The binder covers a patch of the DUF7907 domain-containing protein from Friedmanniomyces where largely hydrophobic strand residues lie beside loops of mixed polar, charged and aromatic character.

The target sequence is: MKSIATLCLTLLAFAIGSHAQDYNQSASFYLNLLSSDPYLNGTGLVPCHTGAAIENLCSAAILNQTQALYGPFQFNTSTEAATANTPNSTAGQMGVLTYLLRGSNFNESEALRMDFGYTSNMANPFFMPGNEELMVAFDSNDQLNLPVYTDTGYAPLYRWYLCNNSYYYKYRSIAWVIGSGAPDDASCCPVGIYRTWV

The binder is a nanobody of 119 residues, which starts as: QVQLVESGGGLVQAGGSLRLSCTASGRTSGILAMAWFRQAPGKEREFLATVSWSGGSTYYMDSVKGRFTISRDKGKNTVYLQMDSLKPEDTAVYYCTAEVLTRTLIEYWGQGTQVTVSS

A model of the two together, with the target as the first chain:
């Protein structure tokens, strides 16, 4: 049946053009805080150790003693634009935020993910190797957002907060608020996150 | 891939109470939060309250705080809005929403249920 053969060729062409190895990686960049607090505004965000090959996104001031881990970030976008041609979208193109963890004899690319709280409305972005990457975007002002698809198209959400985190060390780290509203944790302050090119 | 069906709307006298329900069906495993909005004739949609799905944390707009209570039953994939001390200005179509994350975030909307508060 020609329809089955045509469908197979269509699926093969799509798979060839859109498999995971067809991402376009950006130049390297740093991440910085946008804050109404002048002591935080413009300061850096870096990966901070939380477990074996697991890093949160932390205020750089806490990590001065671990400067050797200050690797820049990259942004990987599909060669097929996932948010392209969305009318009136200001979120930017969707992609995966990555950080290269350097070892003595190897390097490991780690992708941004979310750890959703079971007892709170907070989620914690973290970096880890493997699947299930979170799709994020940078807007036209290079601000990081999590796009949401609505009945009117894609729109950016900017629900980032800088919060106290004491699971291993006392960090100030980025969190995301689940849903519309204020964070459960009183230590949190609202922040923006923007990239600056190396 | 997620459908939301509201129920429990109707006509009620000022000072009365109603309980709205909204049940999610389909691919519901990625629900992060559910919320209630309303839209009165000629007005913009108004956010009212939200509950985080796993944590059960609630948030209310000042216009309904103390009168409305949001809750959820995860086993039934259902969110509720208990509306007490109803006023004529609460007359609106009430919409349920769900934020669902897989790799991307999608906000689903129900069809709405009419609430009419007579003086």
């Amino acid at each position: 049946m020609k329809s089955i053969a045509t469908l197979c060729l269509t699926l093969l062409a799509f798979a060839i053009g859109s498999h995971a190895q067809d991402y376009n990686q950006s130049a390297s960049f740093y991440l910085n805080l946008l804050s109404s607090d002048p002591y935080l505004n413009g300061t850096g965000l870096v990966p901070c150790h939380t477990g074996a090959a697991i890093e949160n996104l932390c205020s750089a001031a806490i990590l001065n003693q671990t400067q050797a881990l200050y690797g820049p970030f990259q942004f990987n976008t599909s060669t097929e634009a996932a948010t392209a041609n969305t009318p009136n979208s200001t979120a930017g193109q969707m992609g995966v935020l990555t950080y290269l963890l350097r070892g003595s004899n190897f390097n490991e690319s780690e992708a941004l993910r979310m750890d959703f709280g079971y007892t709170s409305n907070m989620a914690n972005p973290f970096f880890m190797p493997g699947n299930e990457e979170l799709m994020v975007a940078f807007d036209s002002n290079d601000q990081l957002n999590l796009p949401v698809y609505t009945d009117t198209g894609y729109a950016p959400l900017y629900r980032w907060y800088l919060c106290n985190n004491s699971y291993y060390y006392k960090y100030r780290s980025i969190a995301w608020v689940i849903g519309s509203g204020a964070p459960d944790d009183a230590s949190c302050c609202p922040v923006g996150i923007y990239r600056t090119w190396v | 891939q997620v459908q939301l069906v509201e129920s429990g709307g109707g006509l009620v006298q000022a000072g009365g109470s109603l309980r709205l329900s909204c049940t999610a069906s389909g691919r519901t495993s990625g629900i992060l939060a559910m919320a209630w909005f309303r839209q009165a004739p000629g007005k913009e949609r108004e956010f009212l309250a939200t509950v985080s799905w796993s944590g059960g944390s609630t948030y209310y707009m000042d216009s309904v705080k103390g009168r409305f209570t949001i809750s959820r039953d995860k086993g039934k994939n259902t969110v509720y809005l208990q509306m007490d001390s109803l006023k004529p200005e609460d007359t609106a179509v009430y919409y349920c929403t769900a934020e669902v994350l897989t790799r991307t975030l999608i906000e689903y909307w129900g069809q709405g249920t009419q609430v009419t508060v007579s003086s």

Numbering runs sequentially along each chain and follows no antibody scheme. Nothing here rests on measurement: structures and outcomes alike are computed. Each step modifies the best design so far, called the template.

The first step, L101V/L105K/E107M, alters CDR3, where L101 rests on target F116 and L134, L105 on target L146 and V148, and E107 on target T150. If you make these replacements, predicted binding goes down sharply. The variant has no reliable pose. A lysine in hydrophobic surroundings is a plausible cause, although the three effects cannot be separated.

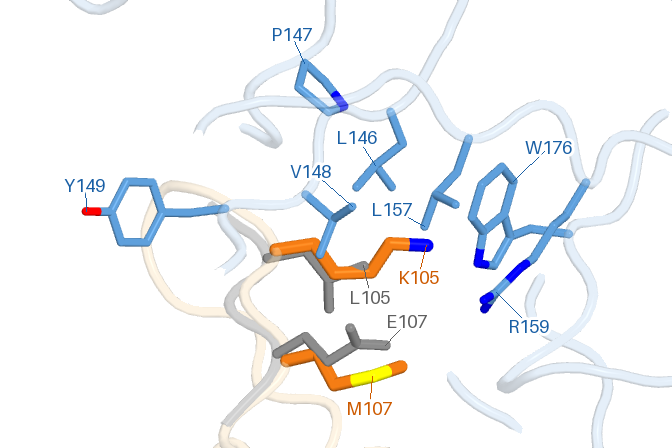
L105K/E107M on the template's pose near target L146, V148 and Y149, with old side chains gray, new ones orange and target residues blue. Dashes in these pictures mark polar contacts in a single prediction; the text counts only contacts that most of the models share.

S57I replaces a CDR2 serine that touches target N121 and hydrogen-bonds to target D184. What it does to predicted binding is strengthen it, and the variant becomes the template. Isoleucine lies against target S120, N121 and D184, so broader packing on this loop seems to outweigh the lost hydrogen bond.

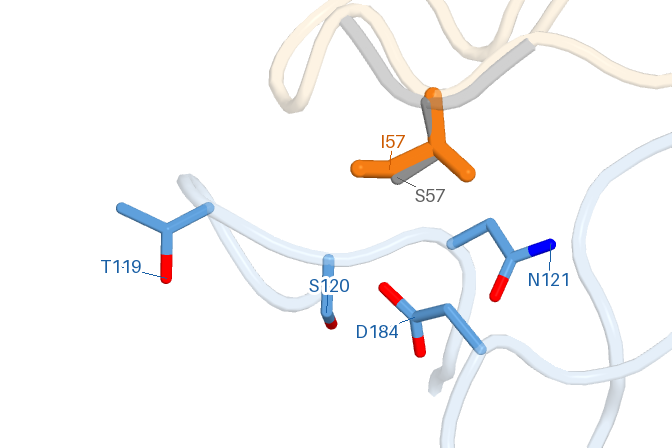
S57I beside target S120, N121 and D184.

L32Y/S54M/E107L involves all three CDRs, at residues touching target F116, Y118 and T150, respectively. According to the structural model, it increases binding, and all three replacements are carried forward. Y32 keeps target F116, reaches I178 and hydrogen-bonds to W176, while M54 stays on target Y118 and L107 retains a backbone hydrogen bond with target Y149. The tyrosine's reach may help, but the gain belongs to the set.

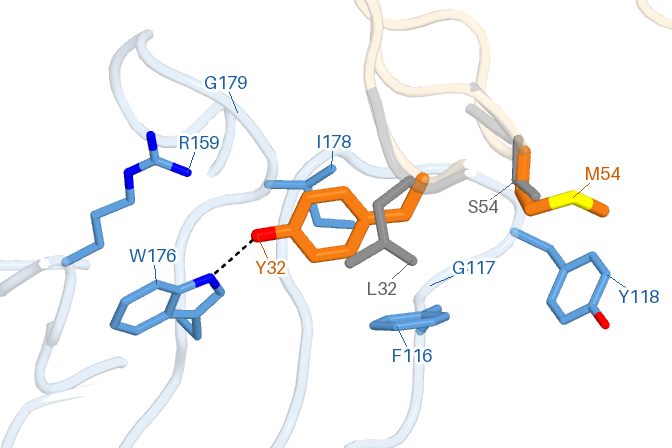
L32Y/S54M among target F116, Y118, W176 and I178.

L105A shortens the CDR3 leucine that sits on target L146 and V148 and pairs its backbone with target Y149. Following this replacement, the target is expected to be bound far worse than by the template. No dependable pose emerges. Since alanine could make the same backbone bond, the leucine's hydrophobic bulk is probably what is missed.

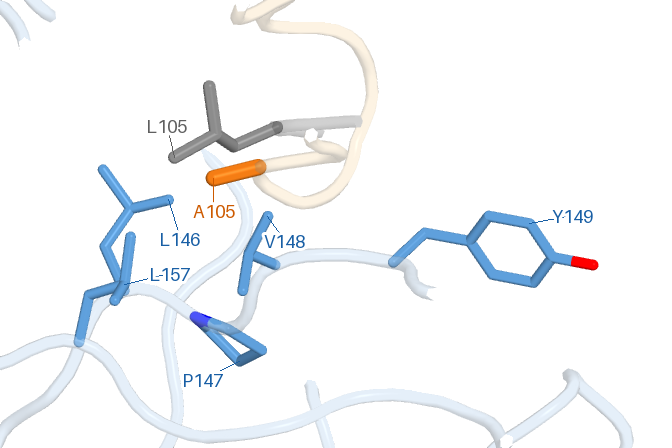
L105A on the template's pose beside target L146, V148 and Y149.

T102L changes a CDR3 threonine that only grazes target L134. In this model, it appears to leave the binder no better or worse at binding, and the template is kept. The leucine finds no lasting contact, which suggests a position peripheral to the interface.

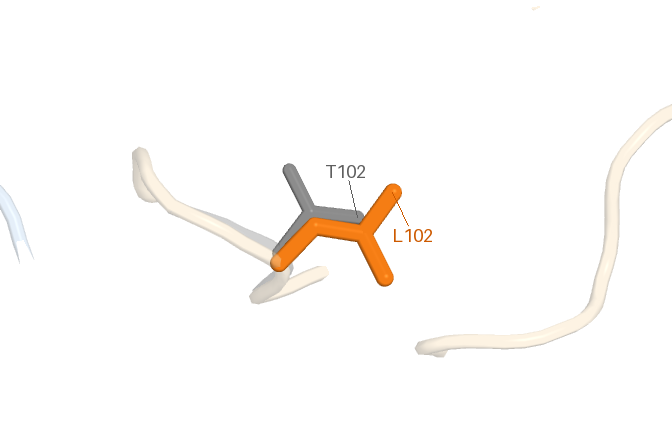
T102L, with no target residue near enough to be drawn.

G55T/Y59D/L101A alters two CDR2 residues and one in CDR3. G55 skims the target loop from G117 to S120, Y59 lies on target G181 and A182, and L101 meets target M114, F116 and L134. If you make these replacements, modelled binding falls steeply. T55 touches target Y118 and T119, D59 touches target G181 and bonds to the A182 backbone, and A101 keeps only target F116. Lost hydrophobic packing may contribute, but no replacement is tested alone.

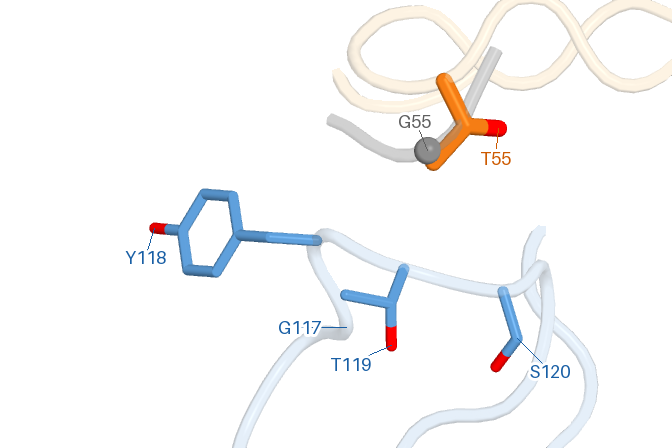
G55T against target G117, Y118, T119 and S120.

G55D puts a carboxylate where glycine lightly brushes that same loop. Its predicted effect is to weaken binding greatly. The aspartate contacts target Y118 and bonds to the backbone of target S120, but binder S52 loses target I178 and binder R103 loses its hydrogen bond to target Y23. Accommodating a charge here may cost more than the new bond returns.

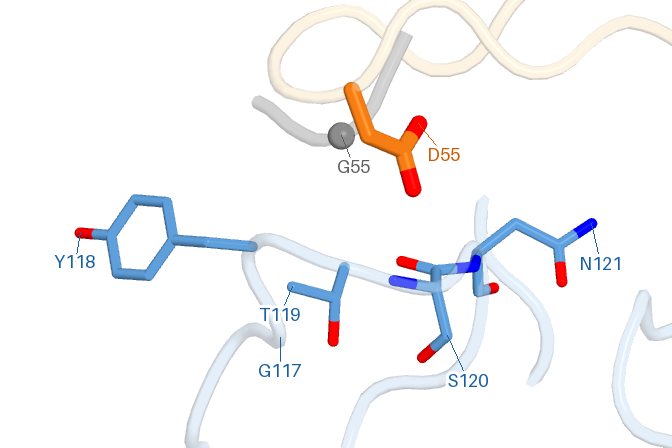
G55D beside target Y118, S120 and N121.

G55A adds only a methyl group to the glycine bordering target G117 to S120. According to the structural model, it increases binding, and it enters the template. Alanine settles against target T119 and S120, although binder I57 gives up target T119. A small nonpolar group apparently fills the space without the burden of aspartate's size and charge.

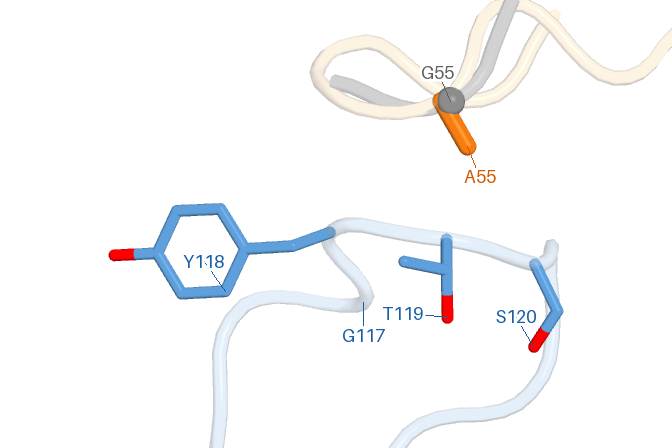
G55A beside target Y118, T119 and S120.

E99T removes the CDR3 glutamate that forms a salt bridge with target R159. After this replacement, the target is predicted to be bound far worse than by the template. The binder can no longer be placed with confidence, suggesting that the charge pair is an anchor that a short, neutral side chain cannot supply.

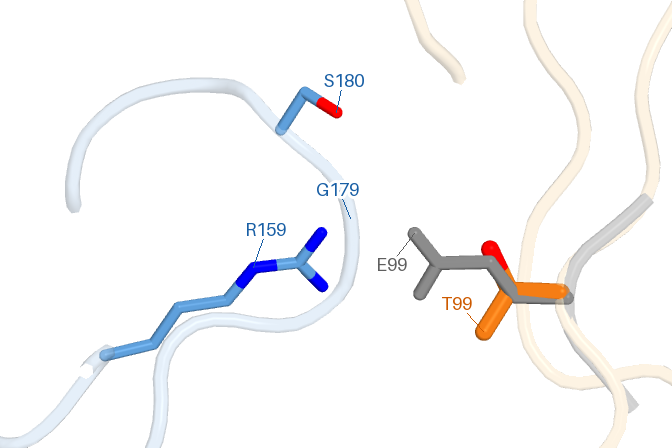
E99T on the template's pose near target R159, G179 and S180.

T104M lengthens a CDR3 residue that touches target M135 and Y149 in the template. In this model, the binder appears about as good at binding as before, so threonine stays. Methionine keeps target M135 and exchanges Y149 for M94, seemingly an even trade.

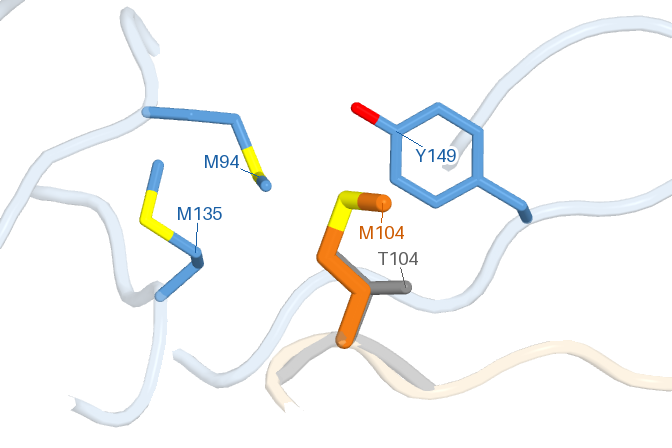
T104M among target M94, M135 and Y149.

L107Y replaces the CDR3 leucine that touches target T150 and pairs its backbone with target Y149. If you make this replacement, computed binding goes down. Tyrosine preserves the backbone bond, contacts target V148 and hydrogen-bonds to target S180, but it leaves T150, and binder T104 loses target Y149. These mixed changes do not clearly explain the decline.

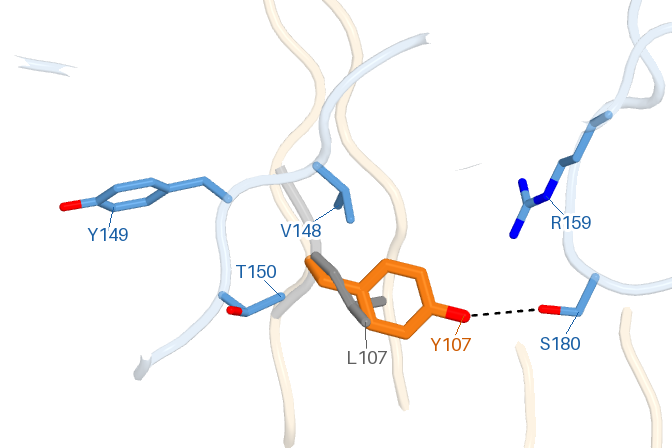
L107Y near target V148, Y149, T150 and S180.

I57T/Y59F/L105D changes residues that meet three parts of the target: S120, N121 and D184 for the isoleucine, G181 and A182 for the tyrosine, and L146 and V148 for the leucine. What it does to predicted binding is weaken it severely. The binder adopts a different pose, with T57 grazing target Y168, F59 on target I54 and M128, and D105 on target G103. A charge at position 105 probably disfavors the original site, though the other replacements may share responsibility.

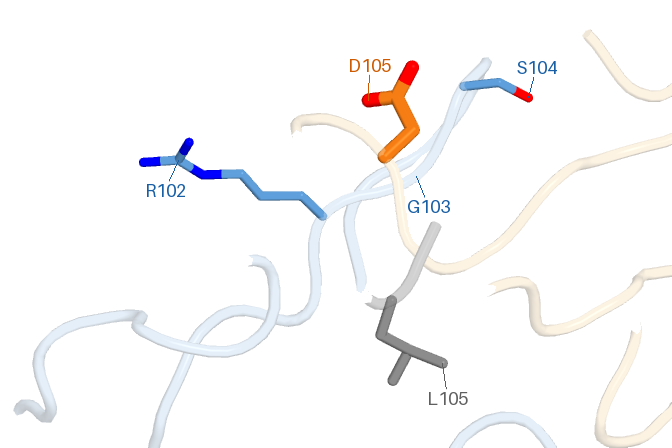
L105D near target R102, G103 and S104, with the template laid onto the variant's pose.

L101R introduces a long, positive side chain where the template's CDR3 leucine rests on target M114. According to the structural model, it greatly decreases binding. No convincing pose is found, probably because the neighborhood of target M114, L134, L146 and W176 offers little to satisfy a charge.

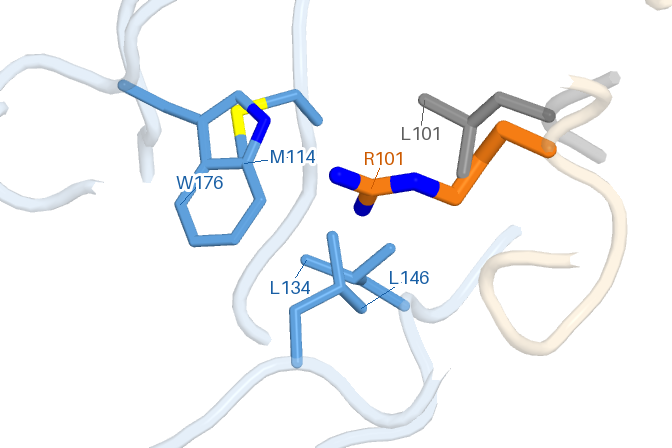
L101R on the template's pose among target M114, L134, L146 and W176.

L105F offers an aromatic ring in place of the leucine on target L146 and V148. Following this replacement, the target is expected to be bound worse than by the template. Phenylalanine keeps target V148 and the backbone bond to Y149 but trades L146 for L157, and binder T104 loses target Y149. The penalty is milder than with alanine, suggesting that hydrophobic bulk matters most and shape refines the fit.

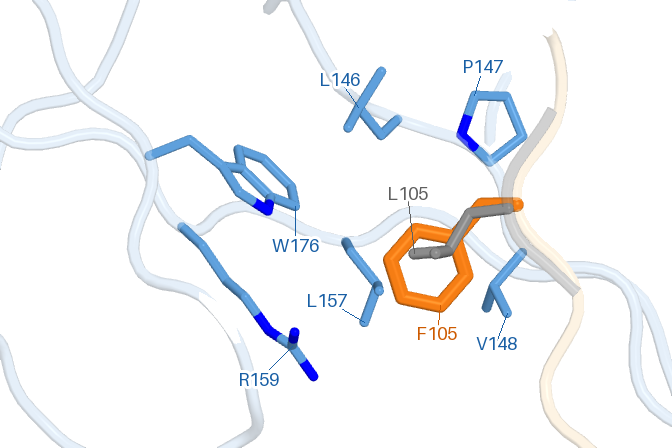
L105F beside target L146, V148 and L157.

S52I/Y59L/E99L places aliphatic side chains where S52 of CDR2 touches target N121 and I178, Y59 covers target G181 and A182, and E99 pairs with target R159. In this model, it appears to leave the binder far worse at binding. The pose is too uncertain to assign contacts. Given the result of E99T, losing the salt bridge could suffice, and the effects of the other two replacements remain unknown.

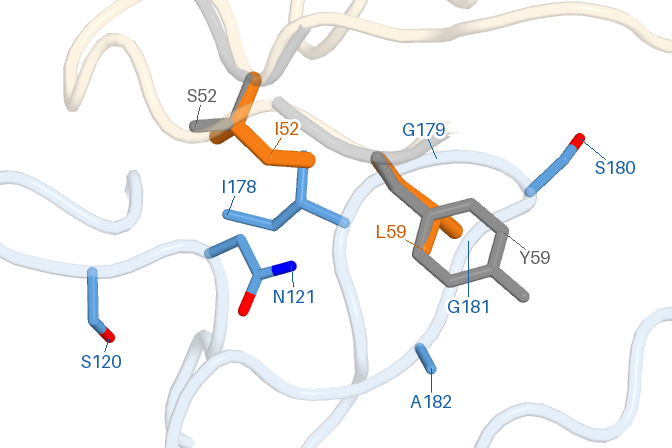
S52I/Y59L on the template's pose near target N121, I178, G181 and A182.

S52G strips away the serine side chain that contacts target N121 and I178. If you make this replacement, predicted binding drops. Glycine retains only a glancing contact with target I178, so the likely cost is lost packing, perhaps with a looser CDR2.

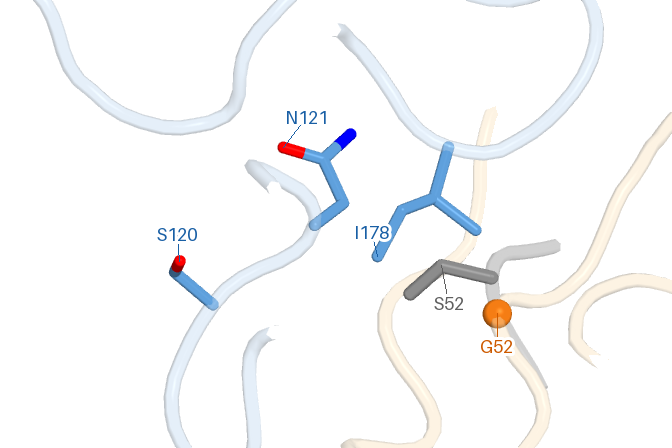
S52G beside target S120, N121 and I178.

The best design overall is therefore L32Y/S54M/G55A/S57I/E107L. It is predicted to bind far better than the starting nanobody, and its interface is modelled with confidence.

Its sequence is: QVQLVESGGGLVQAGGSLRLSCTASGRTSGIYAMAWFRQAPGKEREFLATVSWMAGITYYMDSVKGRFTISRDKGKNTVYLQMDSLKPEDTAVYYCTAEVLTRTLILYWGQGTQVTVSS

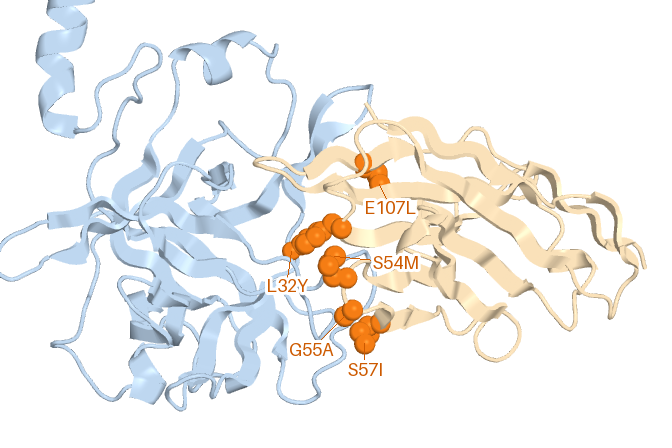
The whole final complex, with the target pale blue, the binder pale orange and side chains that differ from the start as orange spheres.

The predictions favor a binder anchored through CDR3, with glutamate at 99 facing target R159, leucine at 101 against target M114, and leucine at 105 fitted to target L146 and V148. Backbone hydrogen bonds from binder 105 and 107 to target Y149 accompany these anchors, as does a salt bridge from binder R103, which is never varied, to target E133. Positions 102 and 104 each tolerate the larger hydrophobic residue tried, without benefit.

Around this core, the predictions favor close packing on the target's loops: serine at 52, alanine at 55 and isoleucine at 57. Tyrosine at 32, methionine at 54 and leucine at 107 are supported as a group, while tyrosine at 59 is retained without being tested alone. They disfavor removing the charge at 99, placing arginine at 101 or aspartate at 55, shrinking 52 or 105, and putting the aromatic rings tried at 105 or 107. A charge at 105, seen only in combinations, is probably also best avoided.